# Nanobody variants against a ketosteroid isomerase-like protein

Target, a ketosteroid isomerase-like protein from Pseudonocardiaceae: MTAALTREAALVHDFYRFVDTGDVPALVAMFTEDTTYHRPGYPPVAGHDGVAHFYTSVRVIKEGEHRVESVVLEGDQVAVRGSFEGVLRDGTRTSLRYADFFTLADDGRFSKRETFFFTPLV

Starting nanobody binder, numbered sequentially along its chain: EVQLVESGGGLVQPGRSLTLSCAASGFTLKDYTVGWYRQAPGKQRELVAAIIATLILYADSVKGRFTISRDNAKNSIYLQMNSLRPEDTALYYCAALRKYYGEQEEYWGQGTQVTVSS

This is the structural model for those sequences.
């Protein structure tokens, strides 16, 4: 058990919880209006409308759980390493490891999110 | 059975302060996104302040003057309104929102009137 989470660690834990529970209004509100979201396999997602559309209409994950394994802070950057277990909308089960880099605005909202998947290329 | 009840509104002079309270019954506020909204006559309802888990957000027009807080022990949220202006005149609502594994919950109070006038 950790003592207390830093504010930044709590924000990313809350974000993944909203993703996992499907609370799209809450997760969208955690981004700045001019945010960008960079995810492998998709063009950059822009703004609140883009993030909302991604989570309601584009995302292929039906359900799942993020586990946050490590959070590293430097300046306005929050880097997350974690794993995900879930089921896709076509019924396929998936298990993966990921990293996310979030850029925080002054008010604690995310102005940028970049996702990386742990997968062999070379 | 499930209720949000606002209180603390009233008529005040510009520059004065008010504290709004919103008490929840029939459910526990802790796990909800909570906030204060306001609606002036002829205007759309607008967000004033929200608590989204650990994130607190304010409308630009109230930053530095208003403070939202939550007291989980009293199952209540509050809005401290300082340096009130005539433009703050509106019906103020509290709300609690959550979407949880496909189940959407949205609760609104009846509203409490704040009138800022000399």
């Amino acid at each position: 058990m950790t003592a207390a989470l830093t504010r930044e660690a709590a924000l990313v834990h809350d974000f993944y919880r909203f993703v996992d529970t499907g609370d799209v209004p809450a997760l969208v509100a955690m981004f700045t209006e001019d945010t960008t979201y960079h995810r492998p396999g998709y063009p950059p997602v822009a703004g609140h409308d883009g993030v909302a559309h991604f989570y309601t209409s584009v995302r292929v994950i039906k359900e799942g759980e993020h586990r946050v394994e490590s959070v590293v802070l430097e300046g306005d950057q929050v880097a997350v390493r974690g794993s995900f277990e879930g089921v896709l909308r076509d019924g396929t089960r998936t298990s993966l490891r990921y990293a996310d880099f979030f850029t925080l605005a002054d008010d604690g909202r995310f102005s940028k999110r970049e996702t990386f998947f742990f997968t062999p290329l070379v | 059975e499930v209720q949000l009840v606002e209180s603390g509104g009233g008529l005040v002079q510009p520059g004065r302060s008010l504290t709004l309270s919103c008490a929840a019954s029939g459910f526990t506020l802790k796990d909800y996104t909570v906030g204060w909204y306001r609606q002036a006559p002829g205007k759309q309802r607008e967000l004033v302040a929200a608590i989204i888990a650990t994130l607190i957000l304010y409308a630009d027009s109230v930053k530095g003057r208003f403070t939202i807080s939550r007291d989980n022990a009293k199952n209540s949220i509050y809005l401290q309104m300082n340096s009130l202006r005539p433009e703050d005149t509106a019906l103020y609502y509290c709300a609690a929102l959550r979407k949880y594994y496909g189940e959407q919950e949205e609760y609104w109070g009846q509203g409490t009137q704040v009138t800022v006038s000399s």

All structures and changes in binding here are computed, not measured.

## Design 1

Is Lys99→Tyr, in the binder's CDR3, bad news for binding?

Prediction: Yes, predicted binding is far weaker. Lys99 lies against target Gly22 and Asp23, with a backbone hydrogen bond to Asp23, whereas the variant has no reliable pose. Losing a positive charge beside this acidic loop may contribute.

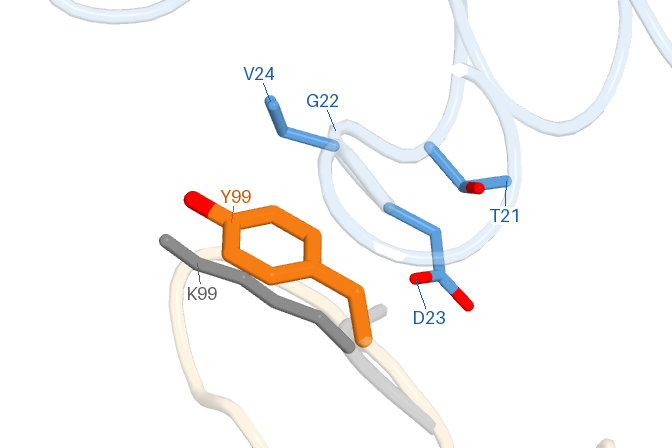
Lys99→Tyr on the earlier pose near target Gly22 and Asp23, with the old side chain gray, the new one orange and target residues blue. Throughout, dashed lines are the polar contacts of just the one model drawn; the text follows the consensus of the predictions, so the two can differ.

## Design 2

What happens to binding with Ala53→Gly + Lys99→Tyr + Tyr101→Phe?

Prediction: It likely drops sharply. In the baseline, CDR2's Ala53 touches target Asp14 and Phe18, and CDR3's Tyr101 meets target Thr21. The variant cannot be placed confidently. Tyr99 is already costly alone, so the other swaps cannot be judged.

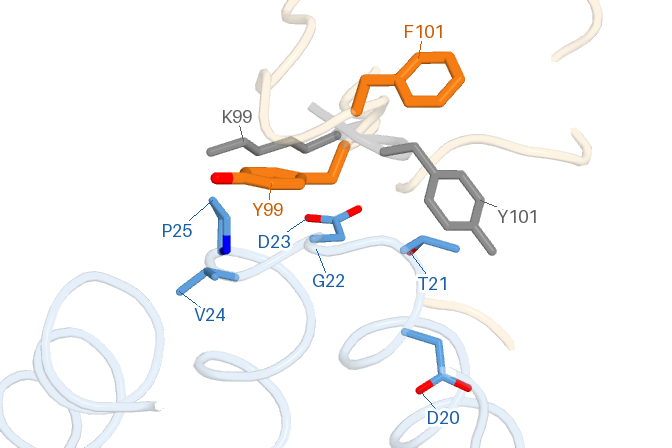
Lys99→Tyr + Tyr101→Phe on the earlier pose, beside target Asp20 through Pro25.

## Design 3

Is the Lys99→Tyr + Glu103→Val + Gln104→Leu variant worse at binding than the baseline?

Prediction: Yes, it is modelled as worse. The binder docks differently: Tyr99 meets target Leu11, Phe18 and Met30 and hydrogen-bonds to Asp14. Binder position 103 still has no steady contact, while Leu104 now grazes target Asp14, Arg17 and Phe18. These contacts apparently do not make up for the original arrangement.

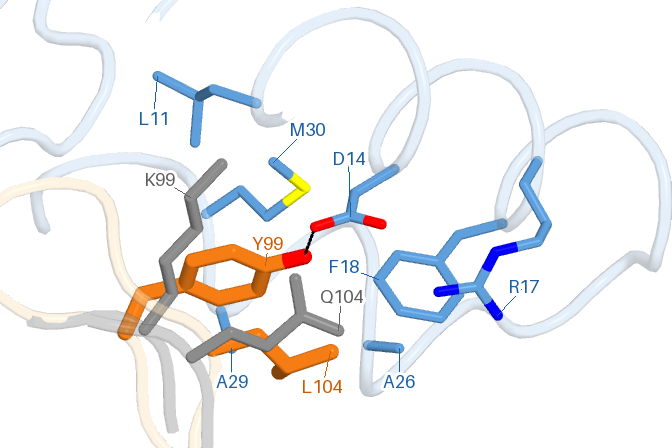
Lys99→Tyr + Gln104→Leu near target Leu11, Asp14, Phe18 and Met30, with the old binder laid onto the new pose.

## Design 4

Does Leu29→Val + Ala53→Gly + Lys99→Tyr sacrifice binding strength?

Prediction: Yes, much of the predicted strength is lost. No dependable pose emerges. CDR1's Leu29 has no steady target contact to lose, while Gly53 removes a methyl group beside target Phe18. Tyr99 alone could again account for the drop.

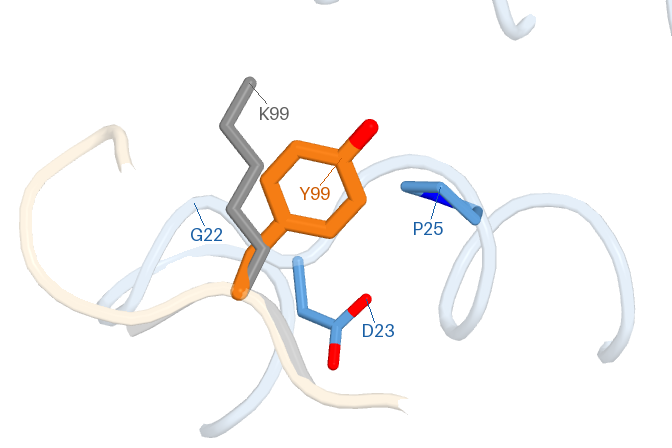
Lys99→Tyr on the earlier pose, with target Gly22, Asp23 and Pro25.

## Design 5

Is it true, as my colleague thinks, that Lys30→Gly + Ile52→Val + Lys99→Arg weakens binding?

Prediction: No, computed binding is far stronger, and this becomes the baseline. Arg99 keeps the backbone hydrogen bond to target Asp23 and rests against Asp23 and Pro25, where lysine meets Gly22 and Asp23. Val52, like isoleucine, touches target Phe18 and Ala26, and binder position 30 makes no steady contact either way. Arginine's broad, positive tip may suit this loop, but no single swap can take the credit.

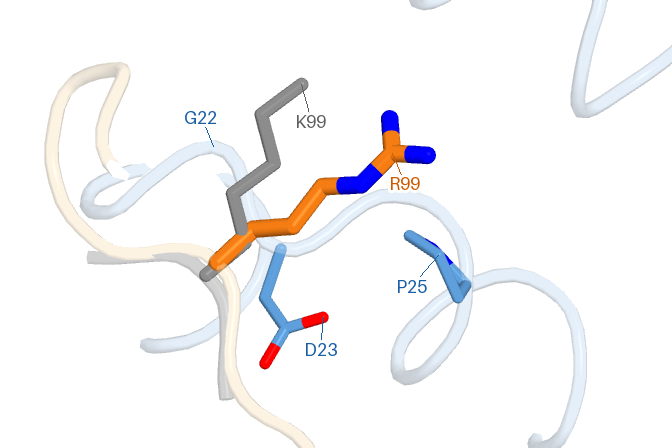
Lys99→Arg beside target Gly22, Asp23 and Pro25.

## Design 6

Does Ala53→Gly + Leu97→Asp + Arg99→Tyr disrupt the binder's association with the target?

Prediction: Yes, severe disruption is expected. The variant finds no convincing pose. It removes arginine from beside target Asp23, trims Ala53 beside target Phe18 and puts an acid at binder position 97, previously without steady contact. A more negative CDR3 may suit the acidic loop poorly, though the effects cannot be separated.

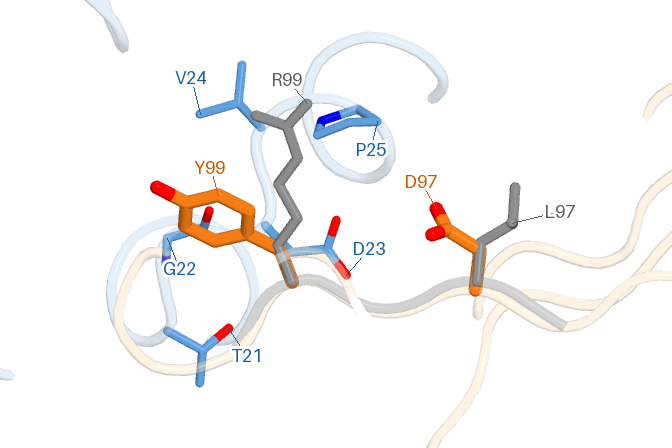
Leu97→Asp + Arg99→Tyr on the earlier pose, near target Thr21 through Pro25.

## Design 7

May I ask whether Leu55→Asn, in CDR2, is bad news for binding?

Prediction: Yes, modelled binding is much weaker. Leu55 nestles against target Met30, Gly108 and Arg109. With asparagine, the binder shifts, and Asn55 hydrogen-bonds to target Asp49 and touches target Ala52. A polar amide is probably a poor substitute for leucine on the original, partly hydrophobic patch.

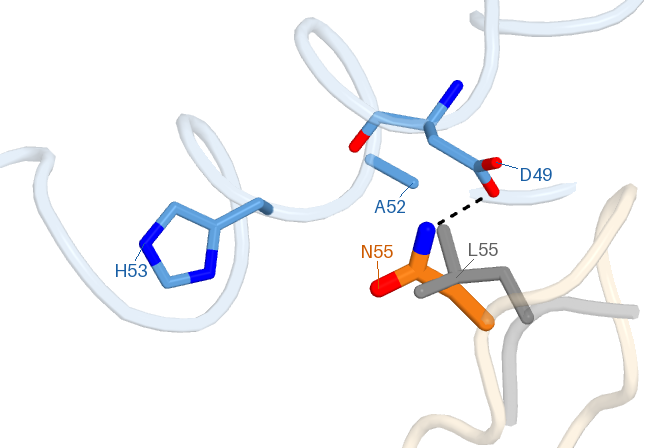
Leu55→Asn near target Asp49, Ala52 and His53, with the old binder laid onto the new pose.

## Design 8

What happens to binding with Arg99→Tyr alone?

Prediction: It likely falls a long way. Tyr99 retains the backbone hydrogen bond to target Asp23 and the packing against Asp23 and Pro25, so the contacts do not explain the loss. Both lysine and arginine outperform tyrosine, which suggests that positive charge matters here.

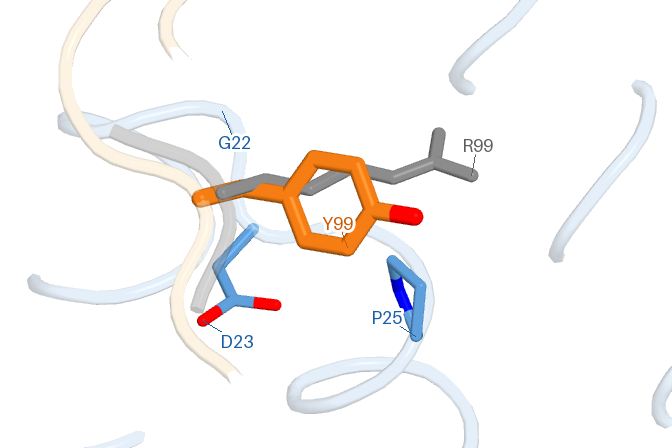
Arg99→Tyr beside target Gly22, Asp23 and Pro25.

## Design 9

Is the Tyr101→Thr variant a worse binder than the baseline?

Prediction: Yes, it is predicted to be far worse. Tyr101 leans on target Thr21, and their backbones share a hydrogen bond. The variant's placement is uncertain. Threonine could make the same backbone bond, so the ring may supply packing or hold CDR3 in shape.

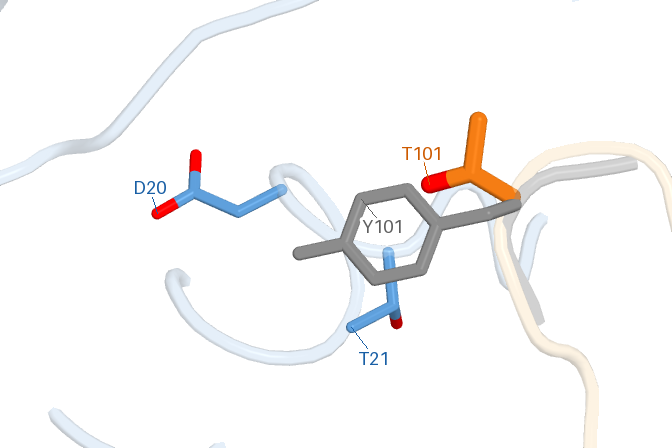
Tyr101→Thr near target Asp20 and Thr21.

## Design 10

Does Ala53→Ser + Tyr100→Leu + Tyr101→Leu cost binding strength?

Prediction: Yes, the computed cost is large. No trustworthy pose remains. The binder loses both aromatic residues that meet target Thr21 and gains a hydroxyl where Ala53 meets target Asp14 and Phe18. Any of these changes could contribute.

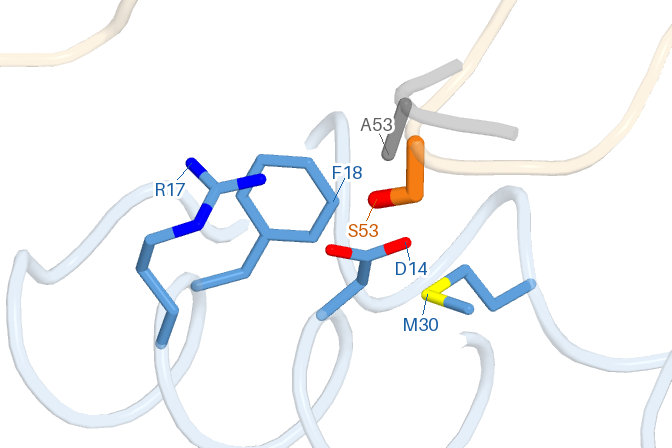
Ala53→Ser on the earlier pose, with target Asp14, Arg17, Phe18 and Met30.

## Design 11

My colleague thinks the Arg99→Lys + Tyr100→His + Tyr101→Ser variant binds more poorly than the baseline. Do you agree?

Prediction: Yes, it is expected to bind far more poorly. Its pose is unresolved. Lysine preserves the charge that sits near target Asp23, so suspicion falls on replacing the tyrosines that meet target Thr21, although no swap is isolated.

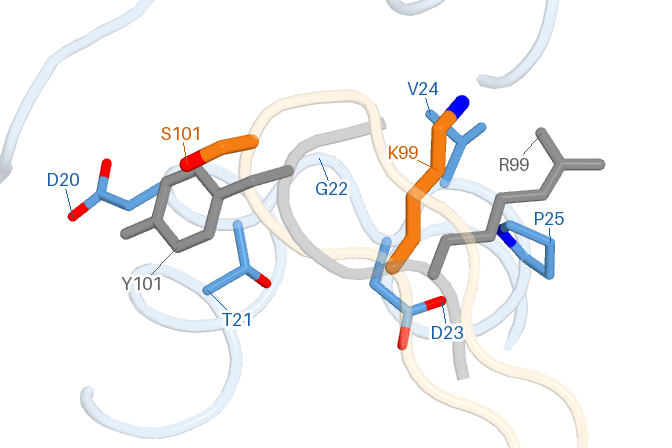
Arg99→Lys + Tyr101→Ser beside target Asp20 through Pro25.

## Design 12

Does Tyr100→Phe disrupt association with the target?

Prediction: No, predicted association is about the same, and the baseline keeps Tyr100. Phenylalanine also rests on target Thr21, suggesting that the hydroxyl is dispensable. Elsewhere, binder Leu55 picks up a contact with target Leu11.

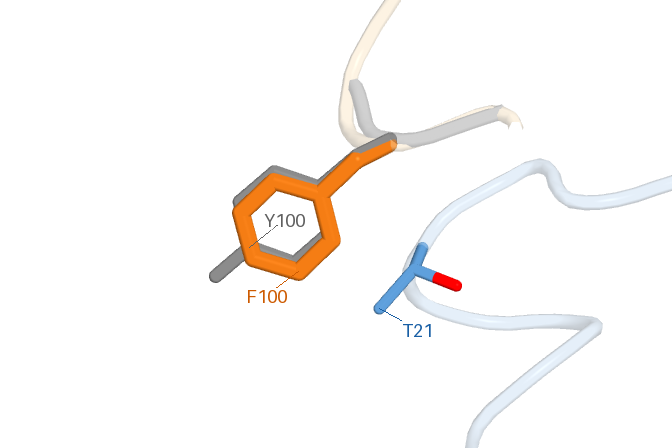
Tyr100→Phe beside target Thr21.

## Design 13

Is Leu29→Val on its own bad news for binding?

Prediction: No, predicted binding improves, and Val29 joins the baseline. Neither side chain touches the target steadily. Binder Leu55 gains contact with target Leu11, but that also happens in Design 12 without benefit, so the contacts leave the gain unexplained. An indirect effect on loop shape is possible.

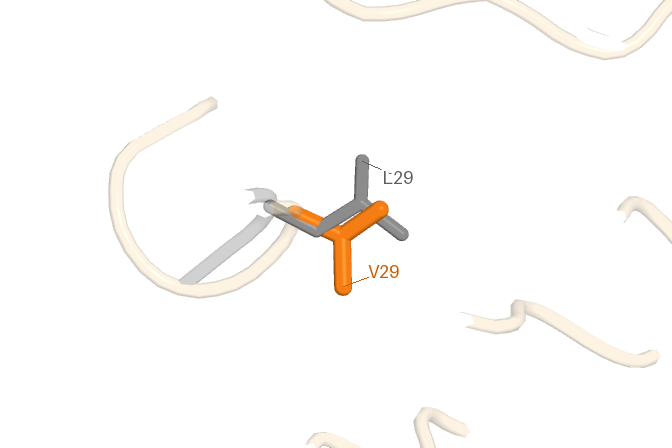
Leu29→Val, with no target residue close enough to be drawn.

## Design 14

What happens to binding with Leu55→Asp + Leu57→Glu + Tyr100→Arg?

Prediction: It likely declines steeply. No pose is convincing. In the baseline, Leu55 touches target Leu11, Met30, Gly108 and Arg109, and binder Leu57 also meets Arg109. Acids might pair with that arginine, but they probably forfeit hydrophobic packing. Losing the ring beside target Thr21 may add to the cost.

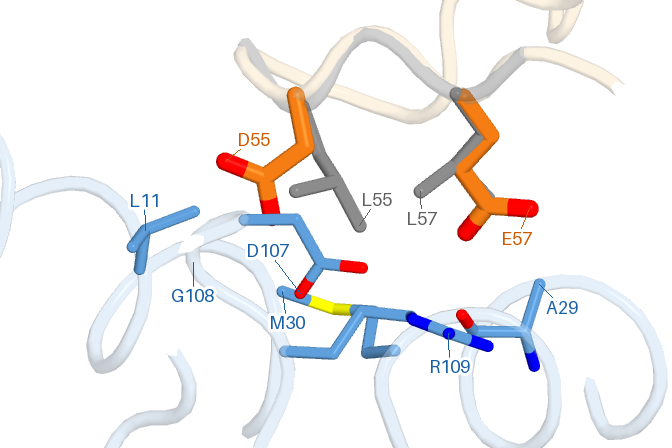
Leu55→Asp + Leu57→Glu on the earlier pose, near target Leu11, Met30, Gly108 and Arg109.

## Design 15

Is the Thr54→Ile + Leu55→Val + Tyr100→Thr variant worse at binding than the baseline?

Prediction: Yes, it is computed to be much worse. It cannot be docked reliably. Isoleucine lacks the hydroxyl of Thr54, which hydrogen-bonds to target Asp14. Valine has less reach toward target Met30, and Thr100 offers target Thr21 no ring. Their separate costs are unknown.

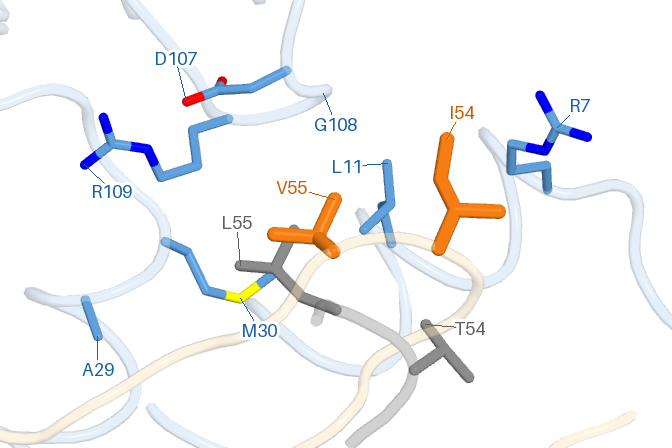
Thr54→Ile + Leu55→Val near target Arg7, Leu11, Met30 and Arg109.

## Design 16

Does Val52→Tyr sacrifice binding strength?

Prediction: Yes, modelled strength drops greatly. Val52 fits against target Phe18 and Ala26, while the variant has no clear pose. Valine and isoleucine both make these contacts, so tyrosine is probably too bulky for the space.

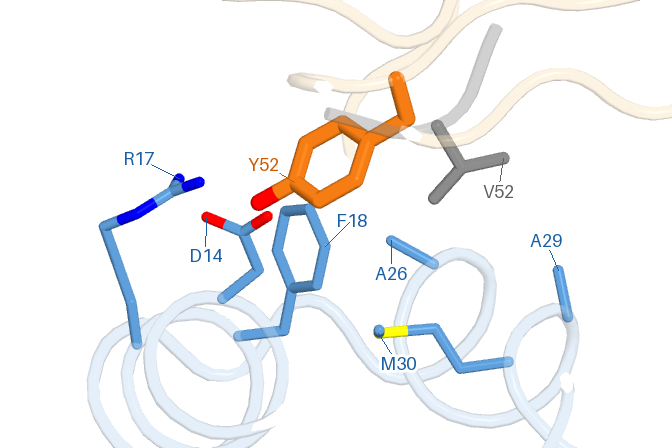
Val52→Tyr on the earlier pose, near target Phe18, Ala26 and Met30.

## Design 17

Does Ala53→Leu + Leu55→Tyr + Tyr101→His weaken binding, as my colleague suspects?

Prediction: Yes, far weaker binding is expected. The binder's position is uncertain. Larger side chains at binder positions 53 and 55 may crowd target Phe18 and Met30, and histidine changes the ring beside target Thr21. None can be blamed individually.

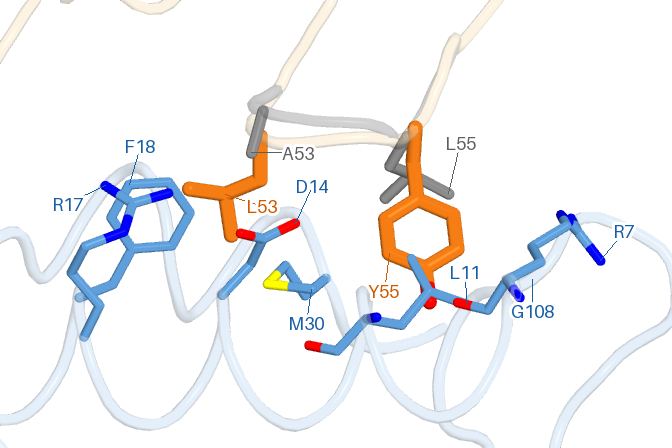
Ala53→Leu + Leu55→Tyr on the earlier pose, near target Leu11, Asp14, Phe18 and Met30.

## What the target wants from a binder

The best of the series is Design 13, carrying Leu29→Val + Lys30→Gly + Ile52→Val + Lys99→Arg. Its interface is confidently modelled, and its predicted binding is far better than the starting design's.

Final sequence: EVQLVESGGGLVQPGRSLTLSCAASGFTVGDYTVGWYRQAPGKQRELVAAIVATLILYADSVKGRFTISRDNAKNSIYLQMNSLRPEDTALYYCAALRRYYGEQEEYWGQGTQVTVSS

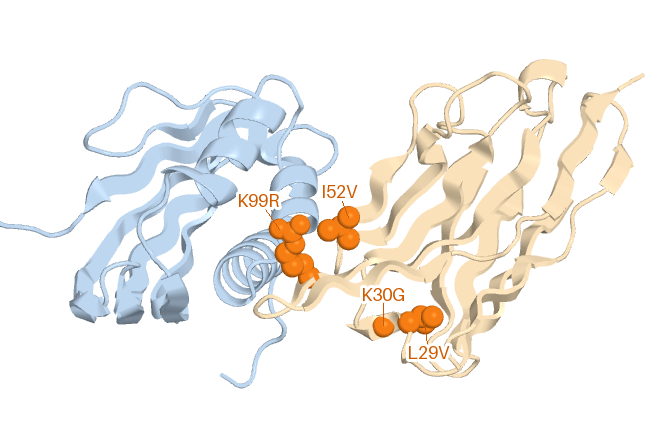
The whole final complex, with the target pale blue, the binder pale orange and side chains that differ from the start as orange spheres.

In CDR2, the predictions favor compact, mostly nonpolar residues facing the target's helices. Binder Val52 meets target Phe18 and Ala26, binder Ala53 meets target Asp14 and Phe18, and binder Thr54 hydrogen-bonds to that aspartate. Leucine is favored at binder position 55, against target Leu11, Met30, Gly108 and Arg109, with binder Leu57 alongside. Positions 53, 54 and 57 change only in combinations, so their preferences are less certain.

In CDR3, the predictions favor a positive residue at 99, arginine in the best design, beside target Asp23. Against target Thr21, tyrosine and phenylalanine serve about equally at binder position 100, and tyrosine is favored at 101. Outside the contact surface, valine is preferred to leucine at binder position 29, a benefit hidden when it accompanies Gly53 and Tyr99.

On these predictions, a binder should avoid tyrosine at 52 or 99, polar or acidic replacements for Leu55, and a small side chain in place of Tyr101.